# Fitting a nanobody to a histidine-containing phosphotransfer protein

Our starting design is a 117-residue nanobody, and its target is a histidine-containing phosphotransfer protein from Moraceae, the mulberry family.

Target: MEPNSTDPLREQLAIMRNSLLDEKMLDIHFRLLETLELENKEKPNFVEDTMNMYFESSAEKIAIFEDALENPPSDFSDLKRHIYQFKGSSGSVGAIKVMNEVVRLIECIDKGDIEGAKIVVQHIKKERDTLEGRLEPYFQVSFRSNYQKSIFDSLY

Starting nanobody: EVQLVESGGGLVQTGGSLRLSCTASGSLSIFSRMGWYRQVPGTQYELVAGISSRGYTNYEDSVKGRFTISRDNAKNTLYLQMNSLKPEDTGMYYCAGIEPFQGDPSWGQGTQVTVSS

Predicted structure:
């Protein structure tokens, strides 16, 4: 194993990630994703791929929430299942600000506060979109670091 | 299995322009990232330009301002517009696509670009 802690791109990635951790945009679960990527050379884009899957899934969940709140069902059990699934996925990738808003959504649904729930869904959208935008520069640097090396390895 | 086929290479004089195309046999949406690489035979491959599934681009320093990567998802085609070409741009140009959670990129067969003085 040859750790490359003096690689300027890896140092830049650490600075960017630590900034996101300090701002509470991400938590330690994101660091676990980074560790898994480093341990699995066959999936050099694991963090980006996992986060893209999370963002795609989160967009689908938000659409479900918006539709249900505009056409409230008589039984919220199916909506709550989707909300808990989203809480779980947000937690597993370290999207802590999104997860915290999802907890507030659960509270609104439990109280029957539909208008409050609509407001919280918009906060969820904003936090999700902000995180996606903040991670894009990180992924640009990560891609440069990984694929310069990966292409050379595949040629040998 | 999605296949990538490059076209648009050729012989061009210094200062000229070329537009490379990379047509996929399926949807470009399966790729999390796509890019153009180039190689002079016997040397290392160089990432020239990349584009993410969200449209963010990156460029090798020597081509910034001269080359533009873009894609047309409706035509399943990736483009590289190359302007103000220089002899050092000569090489074999390859289109590459990276699927989520895959280790190896999908590669085309390449198209030759030759820039004469």
């Amino acid at each position: 194993m040859e750790p490359n802690s003096t690689d300027p791109l890896r140092e830049q990635l650490a600075i960017m990630r630590n900034s996101l951790l300090d701002e509470k945009m991400l938590d330690i679960h994101f660091r676990l994703l980074e560790t898994l990527e480093l341990e699995n050379k066959e999936k050099p884009n694991f963090v980006e791929d996992t986060m893209n899957m999370y963002f795609e899934s989160s967009a689908e969940k938000i659409a479900i929430f918006e539709d249900a709140l505009e056409n409230p069902p008589s039984d919220f059990s199916d909506l709550k299942r989707h909300i808990y699934q989203f809480k779980g996925s947000s937690g597993s990738v370290g999207a802590i600000k999104v997860m915290n808003e999802v907890v507030r959504l659960i509270e609104c649904i439990d109280k029957g506060d539909i208008e409050g729930a609509k407001i919280v869904v918009q906060h969820i959208k904003k936090e999700r979109d902000t995180l996606e935008g903040r991670l894009e520069p990180y992924f640009q640097v990560s891609f440069r670091s990984n694929y310069q090396k990966s292409i050379f390895d595949s040629l040998y | 299995e999605v296949q990538l086929v490059e076209s648009g290479g050729g012989l061009v004089q210094t200062g000229g322009s070329l537009r490379l195309s990379c047509t996929a046999s399926g949807s470009l949406s399966i790729f999390s990232r796509m890019g153009w690489y180039r190689q002079v035979p016997g040397t290392q491959y160089e990432l020239v330009a990349g584009i993410s599934s969200r449209g963010y681009t990156n460029y090798e320093d020597s081509v910034k301002g001269r080359f533009t990567i873009s894609r047309d998802n409706a035509k399943n085609t990736l483009y590289l517009q190359m302007n103000s070409l220089k002899p050092e741009d000569t090489g074999m140009y390859y289109c590459a696509g990276i699927e989520p959670f895959q280790g190896d990129p999908s590669w085309g067969q390449g198209t030759q670009v030759t820039v004469s003085s």

The nanobody's CDR1 and CDR2 loops face acidic helices, where its R33 and R54 form salt bridges with target E48 and E132. From CDR3, F101 nestles against target F46, D49, T50 and M53, while the framework leans on target F143, I151 and L155. Numbering is sequential along each chain rather than by an antibody scheme.

Every structure and binding effect here is a prediction, and none has been measured. Each mutant is compared with the baseline, the best design so far.

## Around the two arginines

Problem: Binder S32 only grazes target D49. What does S32Y do?

Solution: The mutant ranks far lower, with no reliable pose. Tyrosine may be too bulky here.

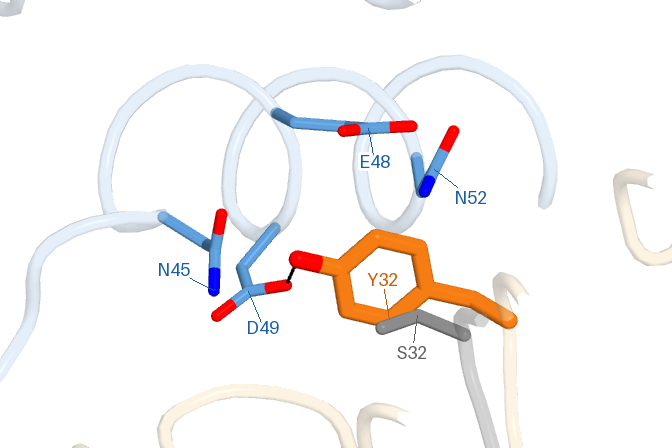
S32Y beside target N45, E48, D49 and N52, with the old side chain gray, the new one orange and the target blue. Throughout, dashed lines are the polar contacts of just the one model drawn; the text goes by what most predictions agree on, which may be fewer bonds.

Problem: Binder R33 pairs with target E48 and rests on F143, P100 touches target D49, and Q102 brushes target E42 and P44. How does R33N/P100L/Q102F fare?

Solution: It underperforms badly in silico and cannot be placed with confidence. Losing the salt bridge is a plausible cause, but the swaps cannot be judged separately.

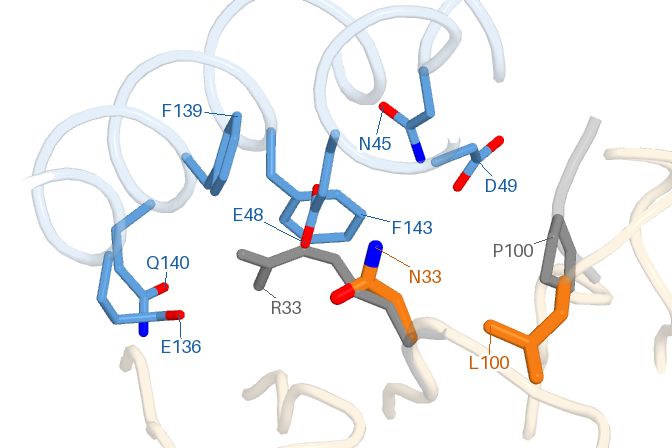
R33N and P100L overlaid on the earlier pose, near target E48, D49 and F143.

Problem: What about R33Y alone, replacing the arginine that meets target E48 and F143?

Solution: The swap is expected to hurt greatly, and the pose becomes uncertain. Tyrosine could lie against a phenylalanine, but it has no positive charge to offer the glutamate.

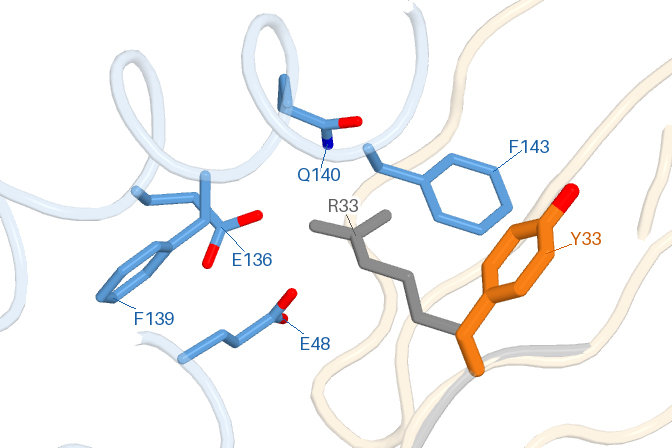
R33Y overlaid on the earlier pose, near target E48, E136 and F143.

Problem: Binder R54 hydrogen-bonds to target N52 and forms a salt bridge with E132. What happens with R54M?

Solution: The modelled interaction gets weaker, and no dependable pose emerges. Methionine is long and flexible like arginine, so the missing charged tip probably matters.

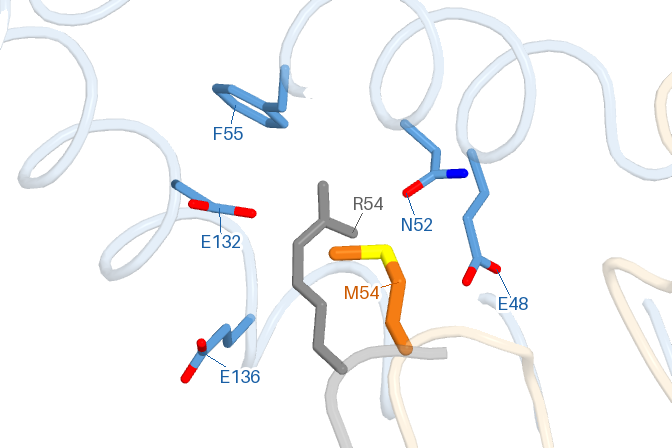
R54M near target N52, E132 and E136.

Problem: Back at the binder's contact with target E48 and F143, what does R33P do?

Solution: It ranks far lower, with its placement unresolved. Proline constrains the backbone and, like the other replacements here, removes the charge that seems to anchor this loop.

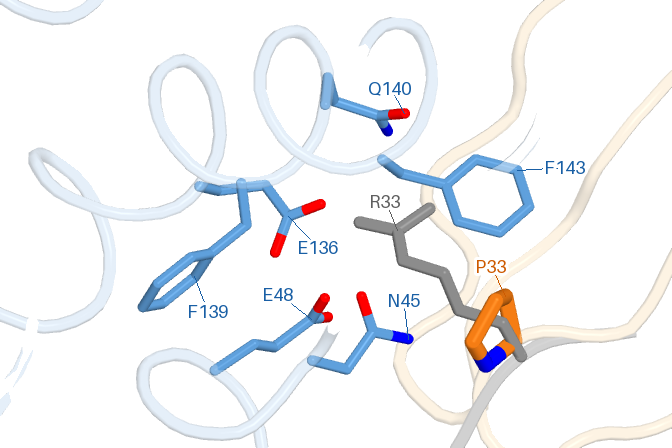
R33P overlaid on the earlier pose, near target E48, E136 and F143.

## CDR3 and the CDR2 flank

Problem: Binder Y59 has no lasting target contact, I98 lies against target Y147, and P100 touches target D49. How does Y59W/I98V/P100R compare?

Solution: This mutant outperforms the baseline in silico and replaces it. R100 keeps the contact with target D49 and adds a salt bridge to E56, V98 meets target I151, and W59 still has no steady partner. Elsewhere, binder S32 gains a hydrogen bond to target N45, and binder Q44 and Y45 reach target Y156. The added charge pair is an appealing explanation, though no mutant isolates it.

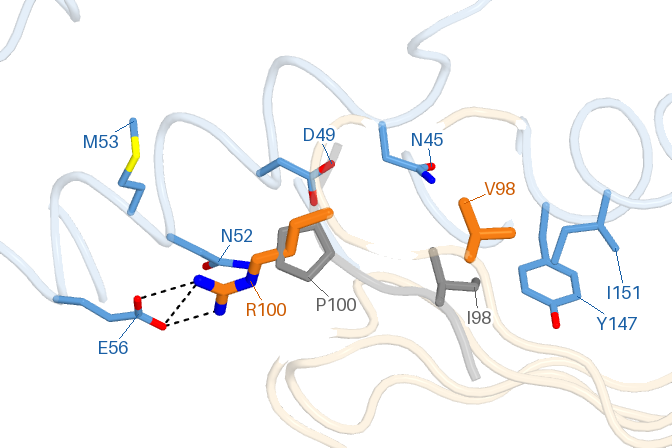
P100R and I98V near target D49, E56, Y147 and I151.

Problem: Binder S53 and R54 now both hydrogen-bond to target N52, R54 pairs with target E132 and E136, and binder N58 rests on target F143. What follows from S53N/R54D/N58F?

Solution: The trio is predicted to diminish binding sharply, leaving no trustworthy pose. Aspartate facing glutamates should be repelled, although the other swaps may contribute.

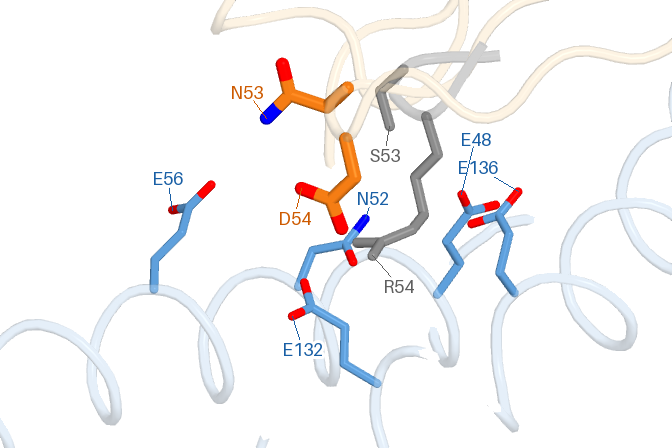
R54D and S53N near target N52, E132 and E136.

Problem: Binder G50 makes only glancing contact with target F143 and Y147. What does G50D do?

Solution: The modelled interaction gets much stronger, and this becomes the baseline. D50 itself just skims target F143, but the pose shifts. Binder S32 gains a hydrogen bond to target D49, and R33 leaves target N45, adding a salt bridge to E136 and contact with Q140. Binder Y45 loses its backbone hydrogen bond to target Y156. The benefit seems to come indirectly, from reseating the nanobody.

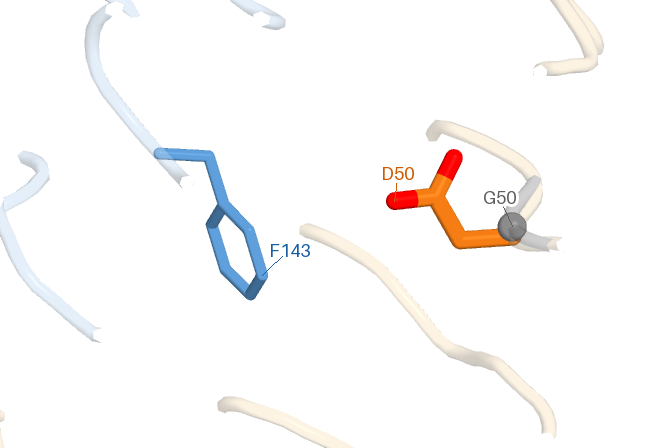
G50D near target F143, with the old binder overlaid on the new pose.

## The loops around target N45 and D49

Problem: Binder S32 now hydrogen-bonds to target N45 and D49. How does the longer polar side chain of S32Q fare?

Solution: It ranks far lower. Q32 instead touches target E48 and hydrogen-bonds to N52, while binder S53 loses its own bond to that asparagine. The extra reach may disrupt a network that serine fits neatly.

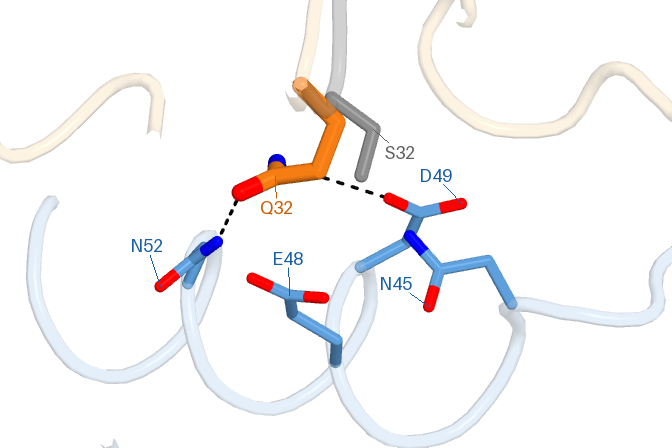
S32Q near target N45, E48, D49 and N52.

Problem: With binder S32 bonded to target N45 and D49, what does S32Y do on this baseline?

Solution: Again it is expected to hurt greatly, and the model cannot settle on a pose. The reseated interface apparently still lacks room for the ring.

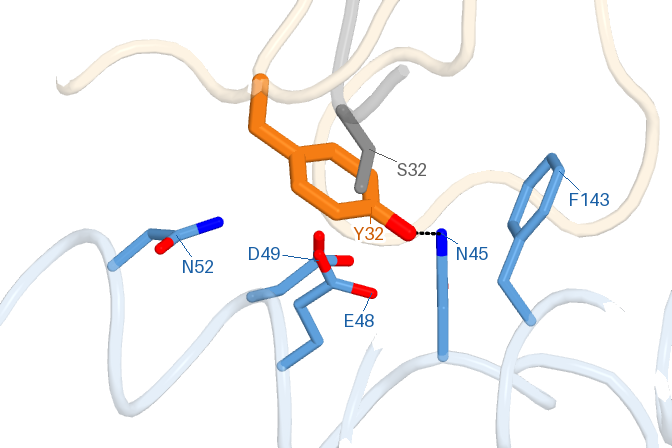
S32Y near target N45, D49 and F143.

Problem: Binder V98 sits against target F143 and Y147. What is the effect of V98D?

Solution: The modelled interaction gets much weaker. D98 still touches target F143 and hydrogen-bonds to N45, but binder S32 loses its bond to that residue. Binder S53 and Q102 lose hydrogen bonds too, and D50 ends up near the like charge of target E136. Burying a carboxylate beside aromatic rings is probably costly.

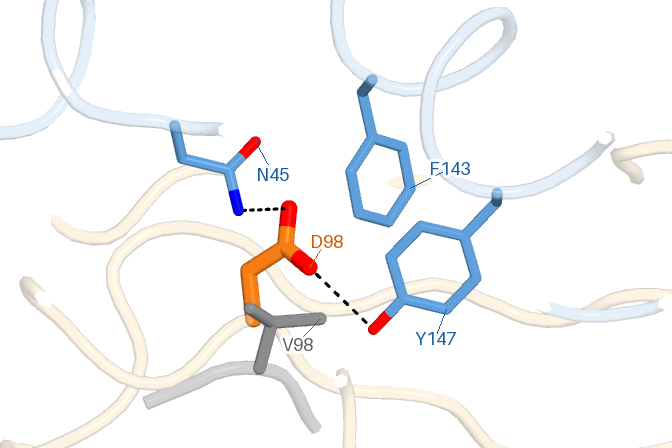
V98D near target N45, F143 and Y147.

## CDR2 against target E132

Problem: Binder Y56 lies along target E132 and E136. What happens when Y56F removes its hydroxyl?

Solution: The ranking is essentially unchanged, so the baseline keeps tyrosine. F56 touches the same glutamates, suggesting that the hydroxyl adds little.

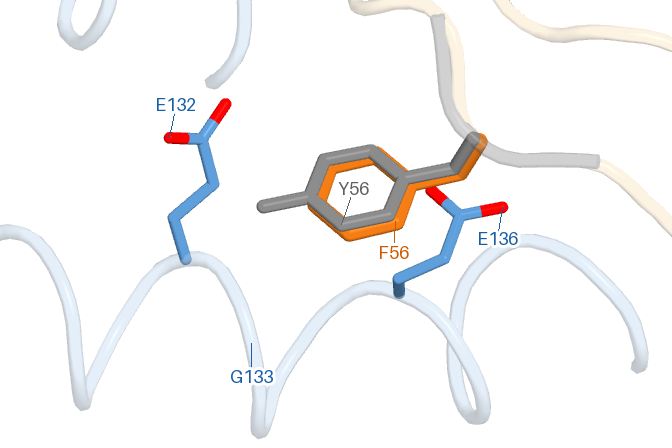
Y56F near target E132, G133 and E136.

Problem: Binder R54 touches target N52 and E56 and pairs with E132, while sitting close to the target's positive R128. How does R54H fare?

Solution: It underperforms by a wide margin in silico. H54 hydrogen-bonds to target N52, but the salt bridge is gone, as is binder S32's bond to target D49. Histidine is shorter and mostly neutral, and escaping target R128 apparently does not repay those losses.

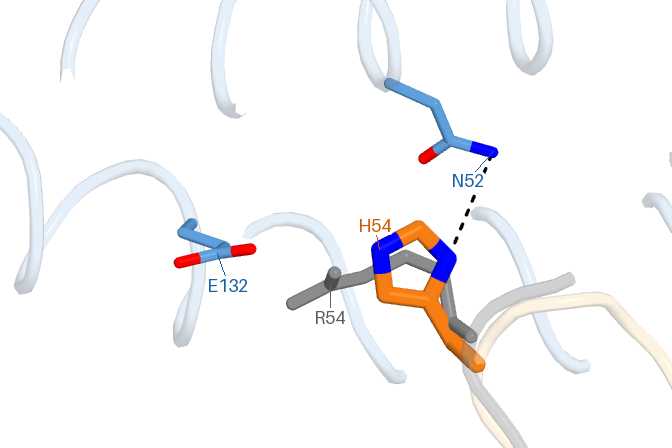
R54H near target N52 and E132, with the old binder overlaid on the new pose.

## CDR1 and the target's aromatic patch

Problem: Binder I30 has no persistent contact with the target. What does I30T do?

Solution: It is predicted to boost binding and joins the baseline. T30 has no steady partner either, so the contacts do not explain the gain.

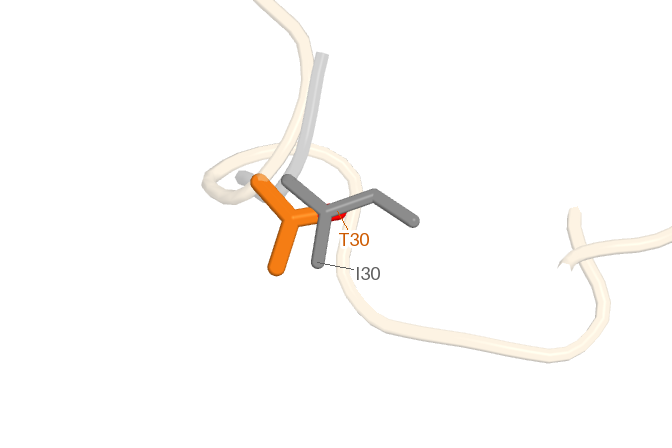
I30T, with no target residue close enough to be drawn.

Problem: Binder S32 hydrogen-bonds to target D49 in this baseline. How does S32H compare?

Solution: The mutant ranks far lower. H32 hydrogen-bonds to target E48 and D49 and touches N45 and F143, but binder R33 loses its packing against target E48, and P105 loses target I151. A larger residue can add contacts of its own while apparently crowding its neighbours.

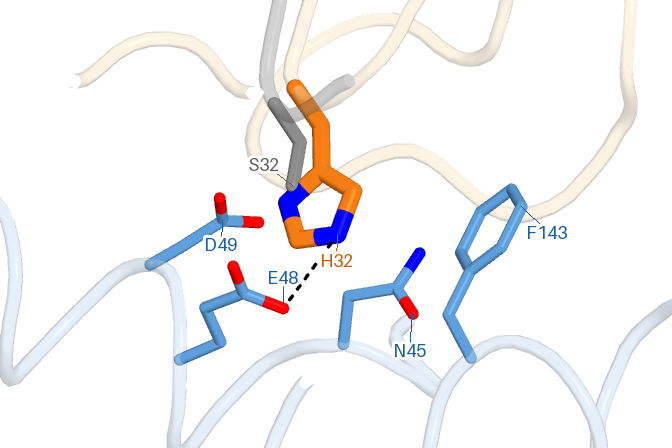
S32H near target N45, E48, D49 and F143.

Problem: Binder S52 brushes target E48 and E136, A96 has no steady contact, and V98 rests on target F143 and Y147. What comes of S52F/A96M/V98F?

Solution: The modelled interaction gets far weaker, with no convincing pose. Every swap adds bulk, so crowding is plausible, but none can be singled out.

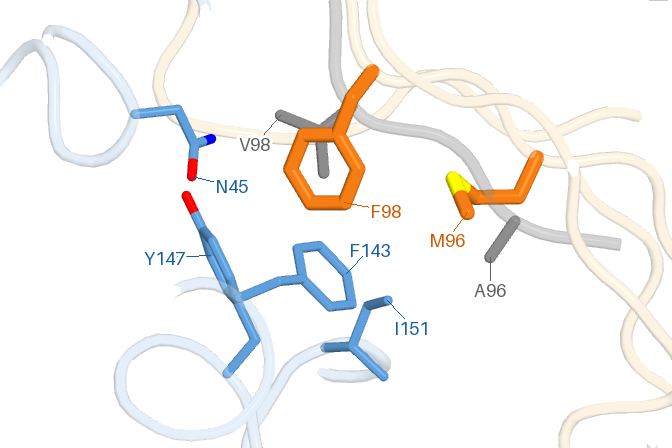
V98F and A96M near target N45, F143, Y147 and I151.

## What this target wants

The best design carries I30T/G50D/Y59W/I98V/P100R. It ranks far higher than the start, and its interface is predicted with confidence.

Final nanobody: EVQLVESGGGLVQTGGSLRLSCTASGSLSTFSRMGWYRQVPGTQYELVADISSRGYTNWEDSVKGRFTISRDNAKNTLYLQMNSLKPEDTGMYYCAGVERFQGDPSWGQGTQVTVSS

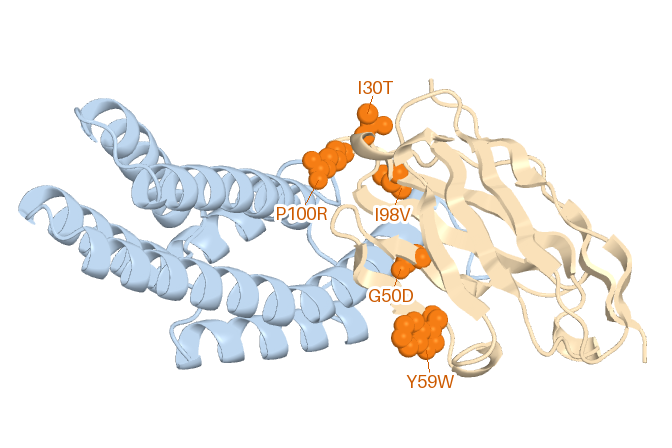
The whole final complex, with the target pale blue, the binder pale orange and side chains that differ from the start as orange spheres.

The predictions favor long, positive side chains facing the target's acids: binder R33 for E48 and E136, R54 for E132, and R100 for E56, though R100 arrived with other swaps. Small polar residues fit between them, with binder S32 bonding to target D49 and S53 to target N52. At binder position 56, tyrosine and phenylalanine serve about equally.

Nonpolar contacts complete the modelled interface. Binder V98 meets target F143 and Y147, P105 and W107 cover target I151, and the untested F101 sits against target F46 and M53. Binder D50 and T30 are favored too, despite little or no direct contact.

The predictions argue against removing the charge at binder position 33 or 54, enlarging S32, or putting an acid at position 98.